The target is a sensor of blue light using FAD, from Acetobacteraceae, or possibly one domain of that protein.

Target sequence: MMPHEGGGGGRGGLFALSYVSRAVEPDSGSLHRVAREIAEHAGARNGSVCLTGALCLGDGCFAQVLEGPGPAVLDTFDRILLDPRHRDVRLLEFVPIASRRFAGRSMAFSGELAPGILAGAAVEHRLMERLGRGSVAHQAQVIATAMEAGLRPIA

Starting minibinder sequence: MSKREKLLNLLKETARQMLEYYEENGDEFPPFFDDDPDNDELRRGFEERFMDIYFEKLKEFYKEVENE

Predicted structure:
Amino acid sequence: MMPHEGGGGGRGGLFALSYVSRAVEPDSGSLHRVAREIAEHAGARNGSVCLTGALCLGDGCFAQVLEGPGPAVLDTFDRILLDPRHRDVRLLEFVPIASRRFAGRSMAFSGELAPGILAGAAVEHRLMERLGRGSVAHQAQVIATAMEAGLRPIA
Amino acid sequence: MSKREKLLNLLKETARQMLEYYEENGDEFPPFFDDDPDNDELRRGFEERFMDIYFEKLKEFYKEVENE
Repeated sequence: MMPHEGGGGGRGGLFALSYVSRAVEPDSGSLHRVAREIAEHAGARNGSVCLTGALCLGDGCFAQVLEGPGPAVLDTFDRILLDPRHRDVRLLEFVPIASRRFAGRSMAFSGELAPGILAGAAVEHRLMERLGRGSVAHQAQVIATAMEAGLRPIA
Repeated sequence: MSKREKLLNLLKETARQMLEYYEENGDEFPPFFDDDPDNDELRRGFEERFMDIYFEKLKEFYKEVENE
């Protein structure tokens, strides 16, 4: 039987968190470079706390998926919320998962997604009240699938 | 407290309450999921709970913004 060591610490579950946000235009350089820098810095930190995930850019937005022990994901999200390089964060998902979608990647950079994907997920608060829960969950899945498709093979 | 700070706290509290819910109810969520339909219903239950928490907090947030 395979060991059940994927959740960390013996307490808490393996969680996935995803969000979309509005990127802040940098004073110099490009959003693409900013996004790559965010992913690089997150990757360096994530390895020490058992987090995996991906970050993408599109439609002037960032989106990110974080996977790992629930407390570690939450602590990292607290830091993400304070990052001045984006605003208007919209949480799409924070739920337990059985396995990591981005295993082996502390924080991959998926690049720029096709037009419309992140804009469609950057739901206004009023719209979320009207569309209900299924719409947001679907958008989280669409984004995660597009991020995975944009990644280079590990080996 | 500013509107931005209230929204950030809302997001943090949503995630924290979801973690608490899992700690109280997660013993039934197996670490190695397969394509069993019962696992899909369990997953949906956690997704519904997340949305219940989040929309309740969003509704409260917008009531406060309208009263200011």

None of these binders has been made or assayed, so every structure and every effect on binding is a prediction.

The first trial makes the replacement E47L in the binder's second helix, and predicted affinity decreases. E47 sits near the target's E93, an unfavorable pairing of negative charges. Leucine removes that pairing and rests against the target's V95, but its side chain cannot form hydrogen bonds. Relieving the repulsion is evidently not enough, and the position may need a polar group. The starting sequence remains the working design.

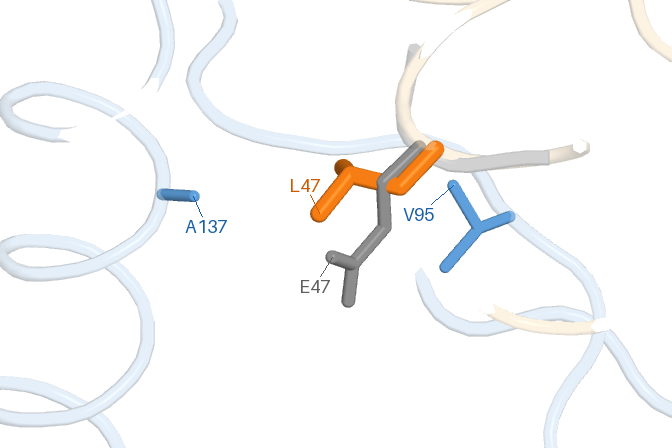
E47L is shown near target V95 and A137, with the old side chain in gray, the new one in orange and the target's residues in blue. In every panel, a dashed line is a polar contact in that particular model; the discussion ignores those that don't recur across predictions.

L11F, in the first helix, brings a large predicted loss. The binder's L11 nestles among the target's F77, L81 and V89, and with phenylalanine in its place the model cannot settle on a reliable complex. Both residues are hydrophobic, so the likely problem is shape: a broad, rigid ring may not fit where a branched leucine does.

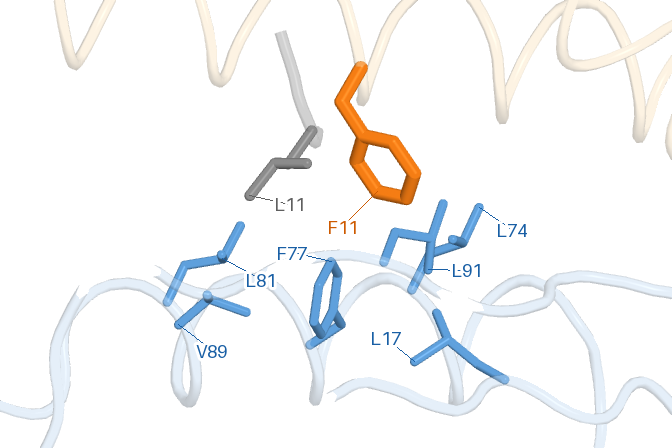
L11F is shown with target L17, L74, F77, L81, V89 and L91.

The combined replacement Y22N/E23Q/M51Q scores below the working design. The binder's Y22 lies across the target's G12, G13, F15 and P96, whereas the smaller asparagine reaches only F15. Q23 gives up the salt bridge that E23 makes with the target's R11, and Q51 leans on the target's R133 instead of the nonpolar V136. Any of these changes could be costly, and the trial cannot separate them.

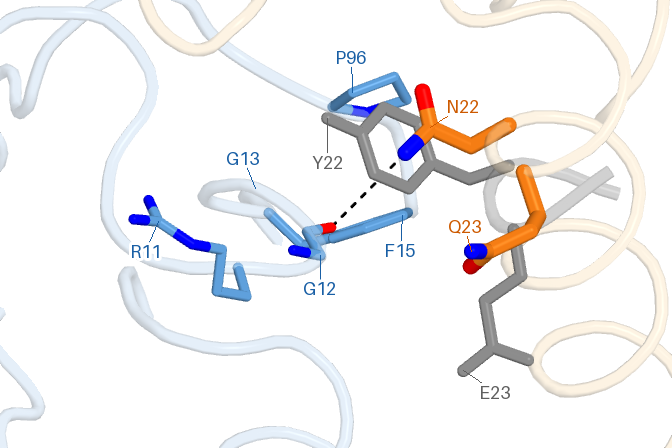
Y22N and E23Q are shown with target R11, G12, G13, F15 and P96.

With E48D, predicted affinity is essentially unchanged. Neither glutamate nor aspartate holds a lasting contact with the target from this spot on the second helix, so shortening the side chain while keeping its charge has little to disturb. The working design keeps E48.

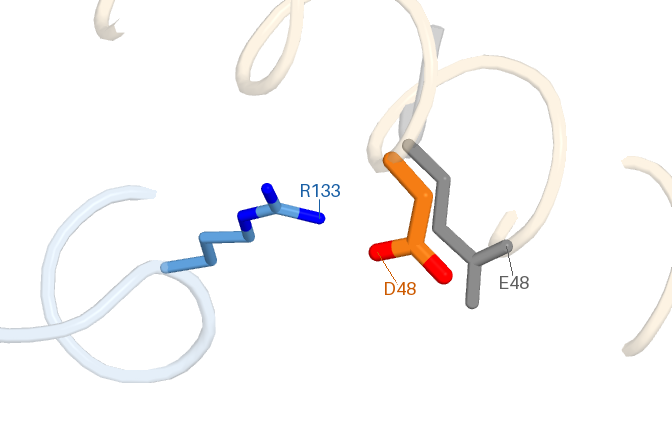
E48D is shown near target R133.

Y62R is predicted to diminish binding sharply. Y62, toward the end of the binder's second helix, rests against the target's E129, and the arginine variant yields no dependable binding pose. A positive charge beside a glutamate might look attractive, but the target's R126 is also nearby. Repulsion, loss of the flat ring or both could be responsible, though without a pose this is conjecture.

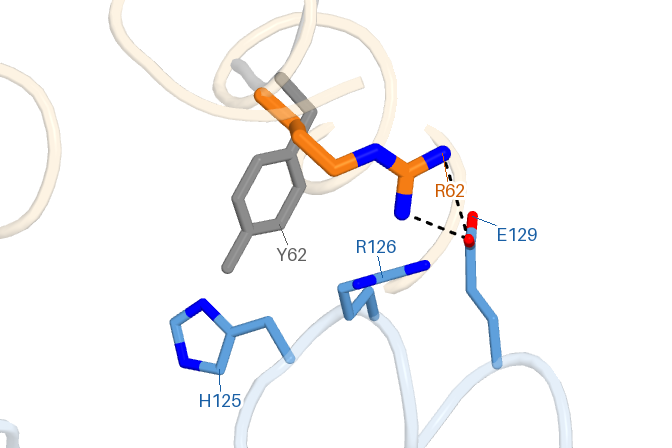
Y62R is shown with target H125, R126 and E129.

K59I makes the binder less likely to bind, by the model. K59 only grazes the target's E129, while isoleucine presses against both M128 and E129. The binder also shifts on the target. Its K63 and E66 pick up contacts with target E129 and H125, respectively, but in the first helix its K12 leaves target D78 and its L19 leaves target G70. Closer packing at one end seems to be paid for elsewhere, and lysine stays.

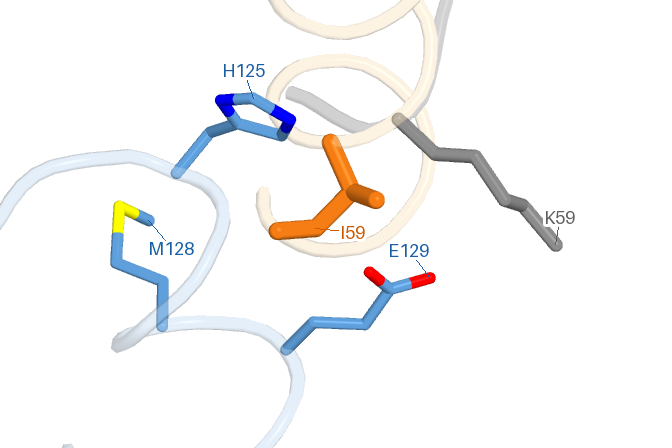
K59I is shown with target H125, M128 and E129, with the old binder laid onto the new pose.

The replacement Y62F gives a predicted gain. Without its hydroxyl, the ring moves from the target's E129 to lie against H125 and R126, and the binder's E66 forms a salt bridge with that same arginine. This bridge also appears in the lower-scoring E47L and Y22N/E23Q/M51Q variants, so it is unlikely to be the whole explanation. Taken with Y62R, the result suggests that the site prefers a nonpolar ring, which can sit against the flat faces of histidine and arginine. Y62F enters the working design.

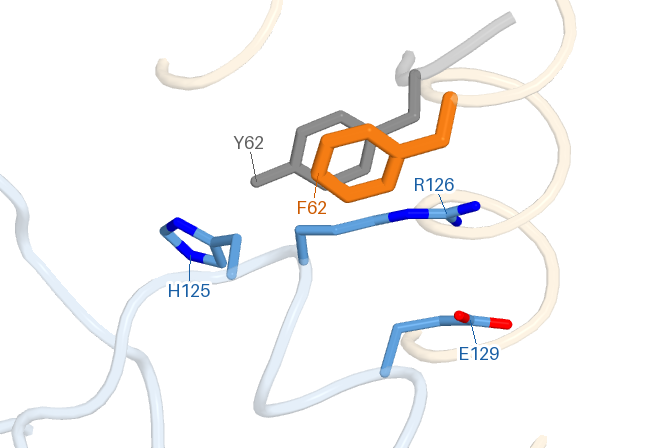
Y62F is shown with target H125, R126 and E129.

Predicted affinity decreases steeply with Y54T. In the working design, this second-helix tyrosine packs against the target's L91 and M128 and hydrogen bonds to both the L91 backbone and H125, linking a target strand to a target helix. With threonine, no trustworthy complex emerges. Threonine also carries a hydroxyl, but it is probably too short to reach those partners and has no ring to fill the space between them.

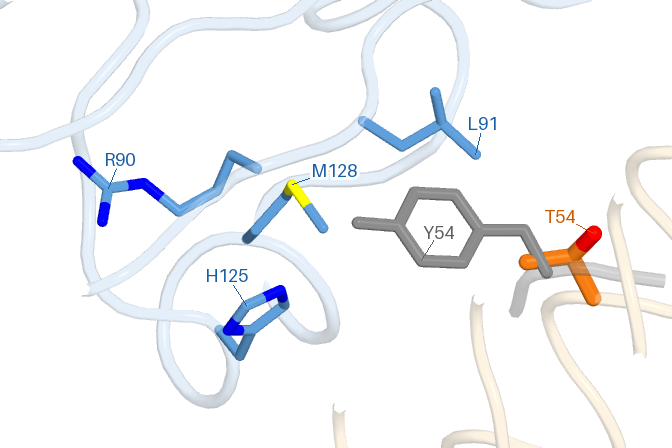
Y54T is shown with target R90, L91, H125 and M128, with the variant laid onto the earlier design's pose.

L7Y, near the start of the first helix, scores level with the working design. Leucine touches the target's H125, whereas tyrosine makes a hydrogen bond to the backbone of the target's V89. Elsewhere, the binder's L19 gains contact with target L74 and F94, while its R16 and L58 lose contact with target L74 and H125, respectively. The exchanges appear to cancel, and L7 is retained.

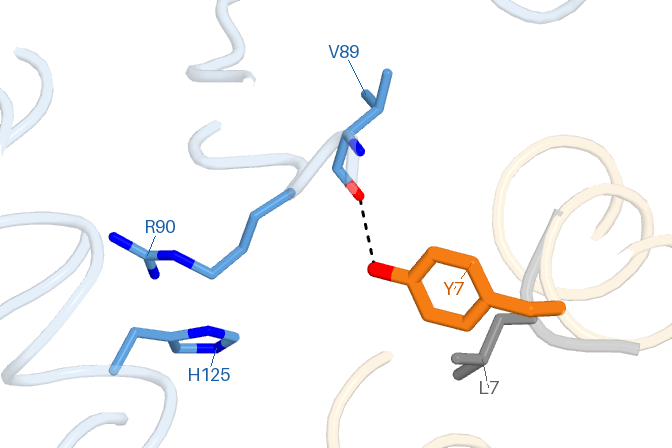
L7Y is shown with target V89, R90 and H125.

Together, L7F/L19Y/L58F are predicted to diminish binding. F7 keeps the contact with the target's H125. Y19 adds target L74 and F94 to the F15, G70 and P71 that leucine touches, and F58 exchanges target E129 for R126 and M128 while staying on H125. The binder repositions, however, and its A15 and F50 both come away from the target's F94. The added bulk may prevent the helices from seating as before, although no single replacement can be blamed.

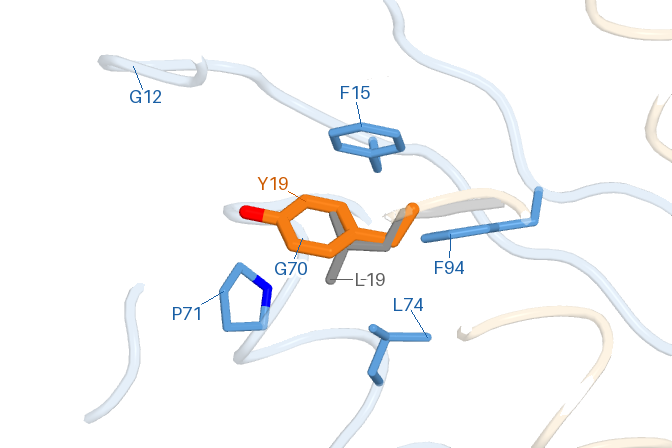
L19Y is shown with target G12, F15, G70, P71, L74 and F94.

For K12R/A15V/E66D, predicted affinity increases. The most conspicuous change is at binder position 15 in the first helix, where alanine touches only the target's F94 and valine reaches L17, L74, F77 and L91 as well. A small branched side chain plausibly fills a hydrophobic hollow that alanine leaves partly empty. R12 gives up lysine's contact with target L81 but forms a salt bridge with target D78, and D66 preserves the bridge to target R126. The binder's K59 also pairs with target E129. The credit belongs to the set, since no replacement is tried alone, and all three join the working design.

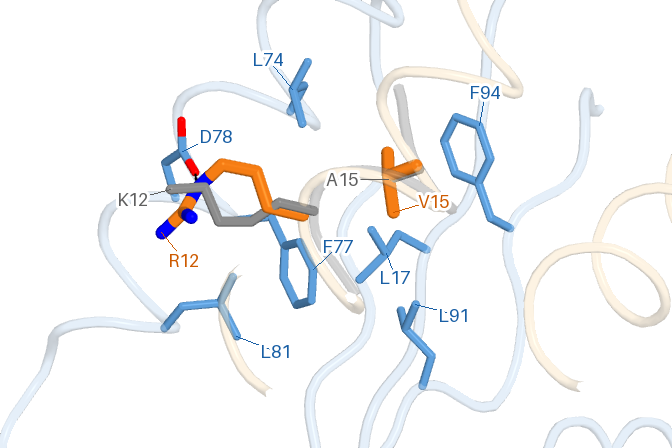
A15V and K12R are shown with target L17, L74, F77, D78, L81, L91 and F94.

L19F leaves predicted binding about where it was. The binder's L19 now contacts the target's F15, G70, L74 and F94, and phenylalanine keeps these while extending to P71. There is room for a ring at this first-helix position, but leucine seems to cover the useful surface already, and it stays.

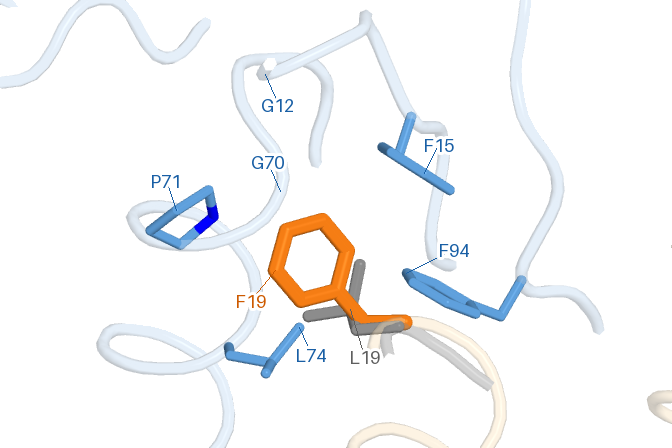
L19F is shown with target G12, F15, G70, P71, L74 and F94.

Y22F/M51R/K59R produces neither a predicted gain nor a loss. F22 spreads over the target's G12 and P96 in addition to G13 and F15. Meanwhile R51 loses methionine's contact with target V136, and R59 only brushes target E129, where lysine makes a salt bridge. Better packing in one place may offset the missing interactions, or each effect may simply be small. None of these replacements is carried forward.

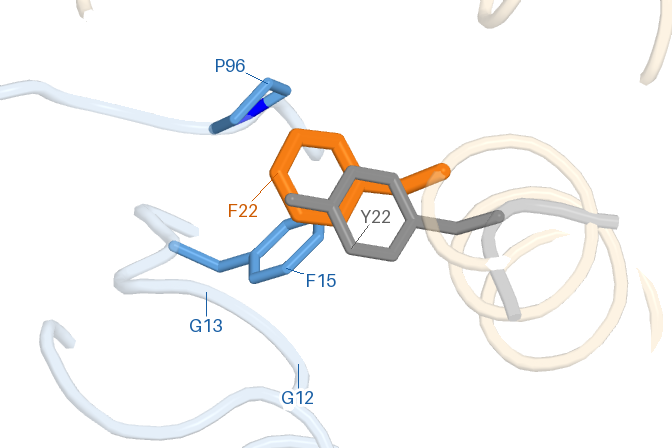
Y22F is shown with target G12, G13, F15 and P96.

E47Q is predicted to boost binding. Glutamine removes the negative charge beside the target's E93, packs against E93 and V95, and hydrogen bonds to the backbone of target L92 and F94. Nearby, the binder's R43 comes to rest on target V95, and its E48 and D52 on target R133. The comparison with E47L is instructive, even though that trial starts from an earlier design. Both replacements remove the charge, but only the amide can donate and accept hydrogen bonds along the target's strand, which probably explains their opposite outcomes. The working design takes on Q47.

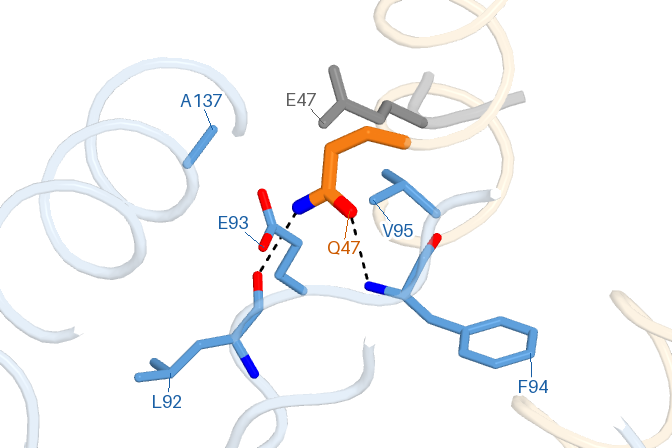
E47Q is shown with target L92, E93, F94, V95 and A137.

The model rates L19F/Y22F/F46A as less likely to bind. F19 again adds the target's P71, and F22 reaches target F94 and P96 as well as F15. In the second helix, however, F46 covers target F15, F94, V95 and P96, and alanine retains only V95. The binder's R43 and Q47 also lose their hydrogen bonds to the backbone of target P96 and F94, respectively. The missing ring is the natural suspect, but this trial alone cannot establish that.

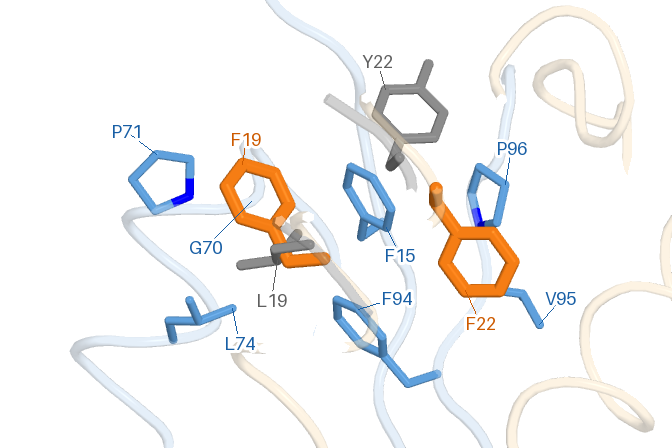
L19F and Y22F are shown with target F15, G70, P71, L74, F94, V95 and P96.

Tried alone in the working design that now carries Q47, L19F makes no appreciable difference to predicted affinity. The ring once more extends to the target's P71, and the binder's Y22 gains a contact with target P96. A wider footprint does not necessarily improve a design, and L19 remains.

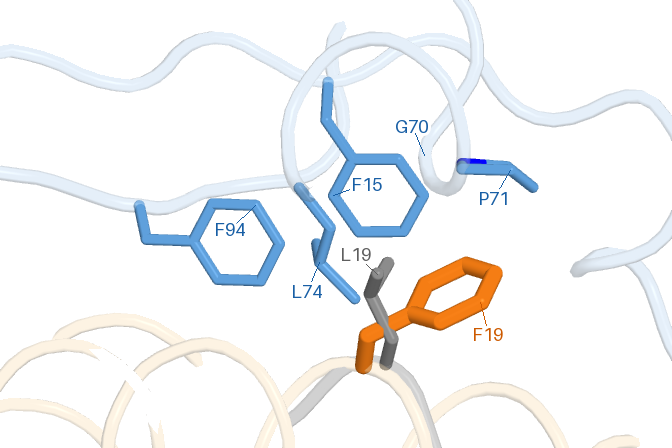
L19F is shown with target F15, G70, P71, L74 and F94.

F46A on its own results in a predicted loss. Alanine again touches only the target's V95, and the same hydrogen bonds from binder R43 and Q47 disappear. The binder's loop moves in, with P31 and F32 meeting target A98, but this does not compensate. F46A is therefore sufficient to lower the prediction without the two accompanying replacements. The phenylalanine appears both to cover hydrophobic surface and to steady its neighbors against the target's backbone, and it is kept.

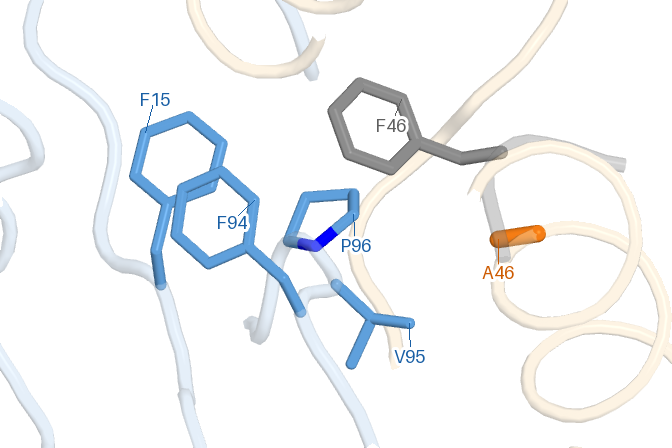
F46A is shown with target F15, F94, V95 and P96.

The best design overall carries K12R/A15V/E47Q/Y62F/E66D. It is predicted to bind far better than the starting design, and its interface is modelled with confidence.

Final sequence: MSKREKLLNLLRETVRQMLEYYEENGDEFPPFFDDDPDNDELRRGFQERFMDIYFEKLKEFFKEVDNE

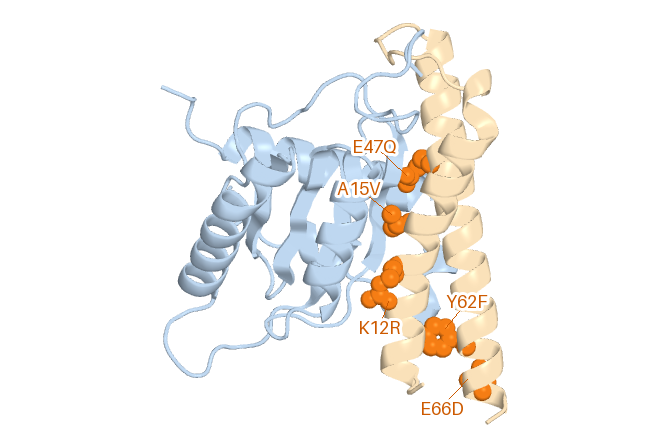
The whole final complex is shown with the target in pale blue, the binder in pale orange and the side chains that differ from the start as orange spheres.

For this target, the predictions favor a closely fitted hydrophobic center with well-placed polar groups around it. On the binder's first helix, L11 and V15 supply compact, branched side chains for the surface around target L74, F77, L81 and L91, although valine's benefit is seen only in combination. Binder position 19 accepts leucine or phenylalanine about equally. On the second helix, the model prefers a large ring at 46 over target F15 and F94 to P96, a neutral amide at 47 for the backbone of target L92 and F94, tyrosine at 54 between target L91 and H125, and phenylalanine at 62 against target H125 and R126. The binder's F50 and F55 add further packing but are never varied.

Around this center, the best predicted complex pairs binder R12, D52, K59 and D66 with target D78, R133, E129 and R126, respectively. The predictions argue against a ring at binder position 11, small residues at 46 or 54, an acid or leucine at 47, isoleucine at 59 and arginine at 62. They also discourage adding bulk that gains local contacts while shifting the binder away from those it already has.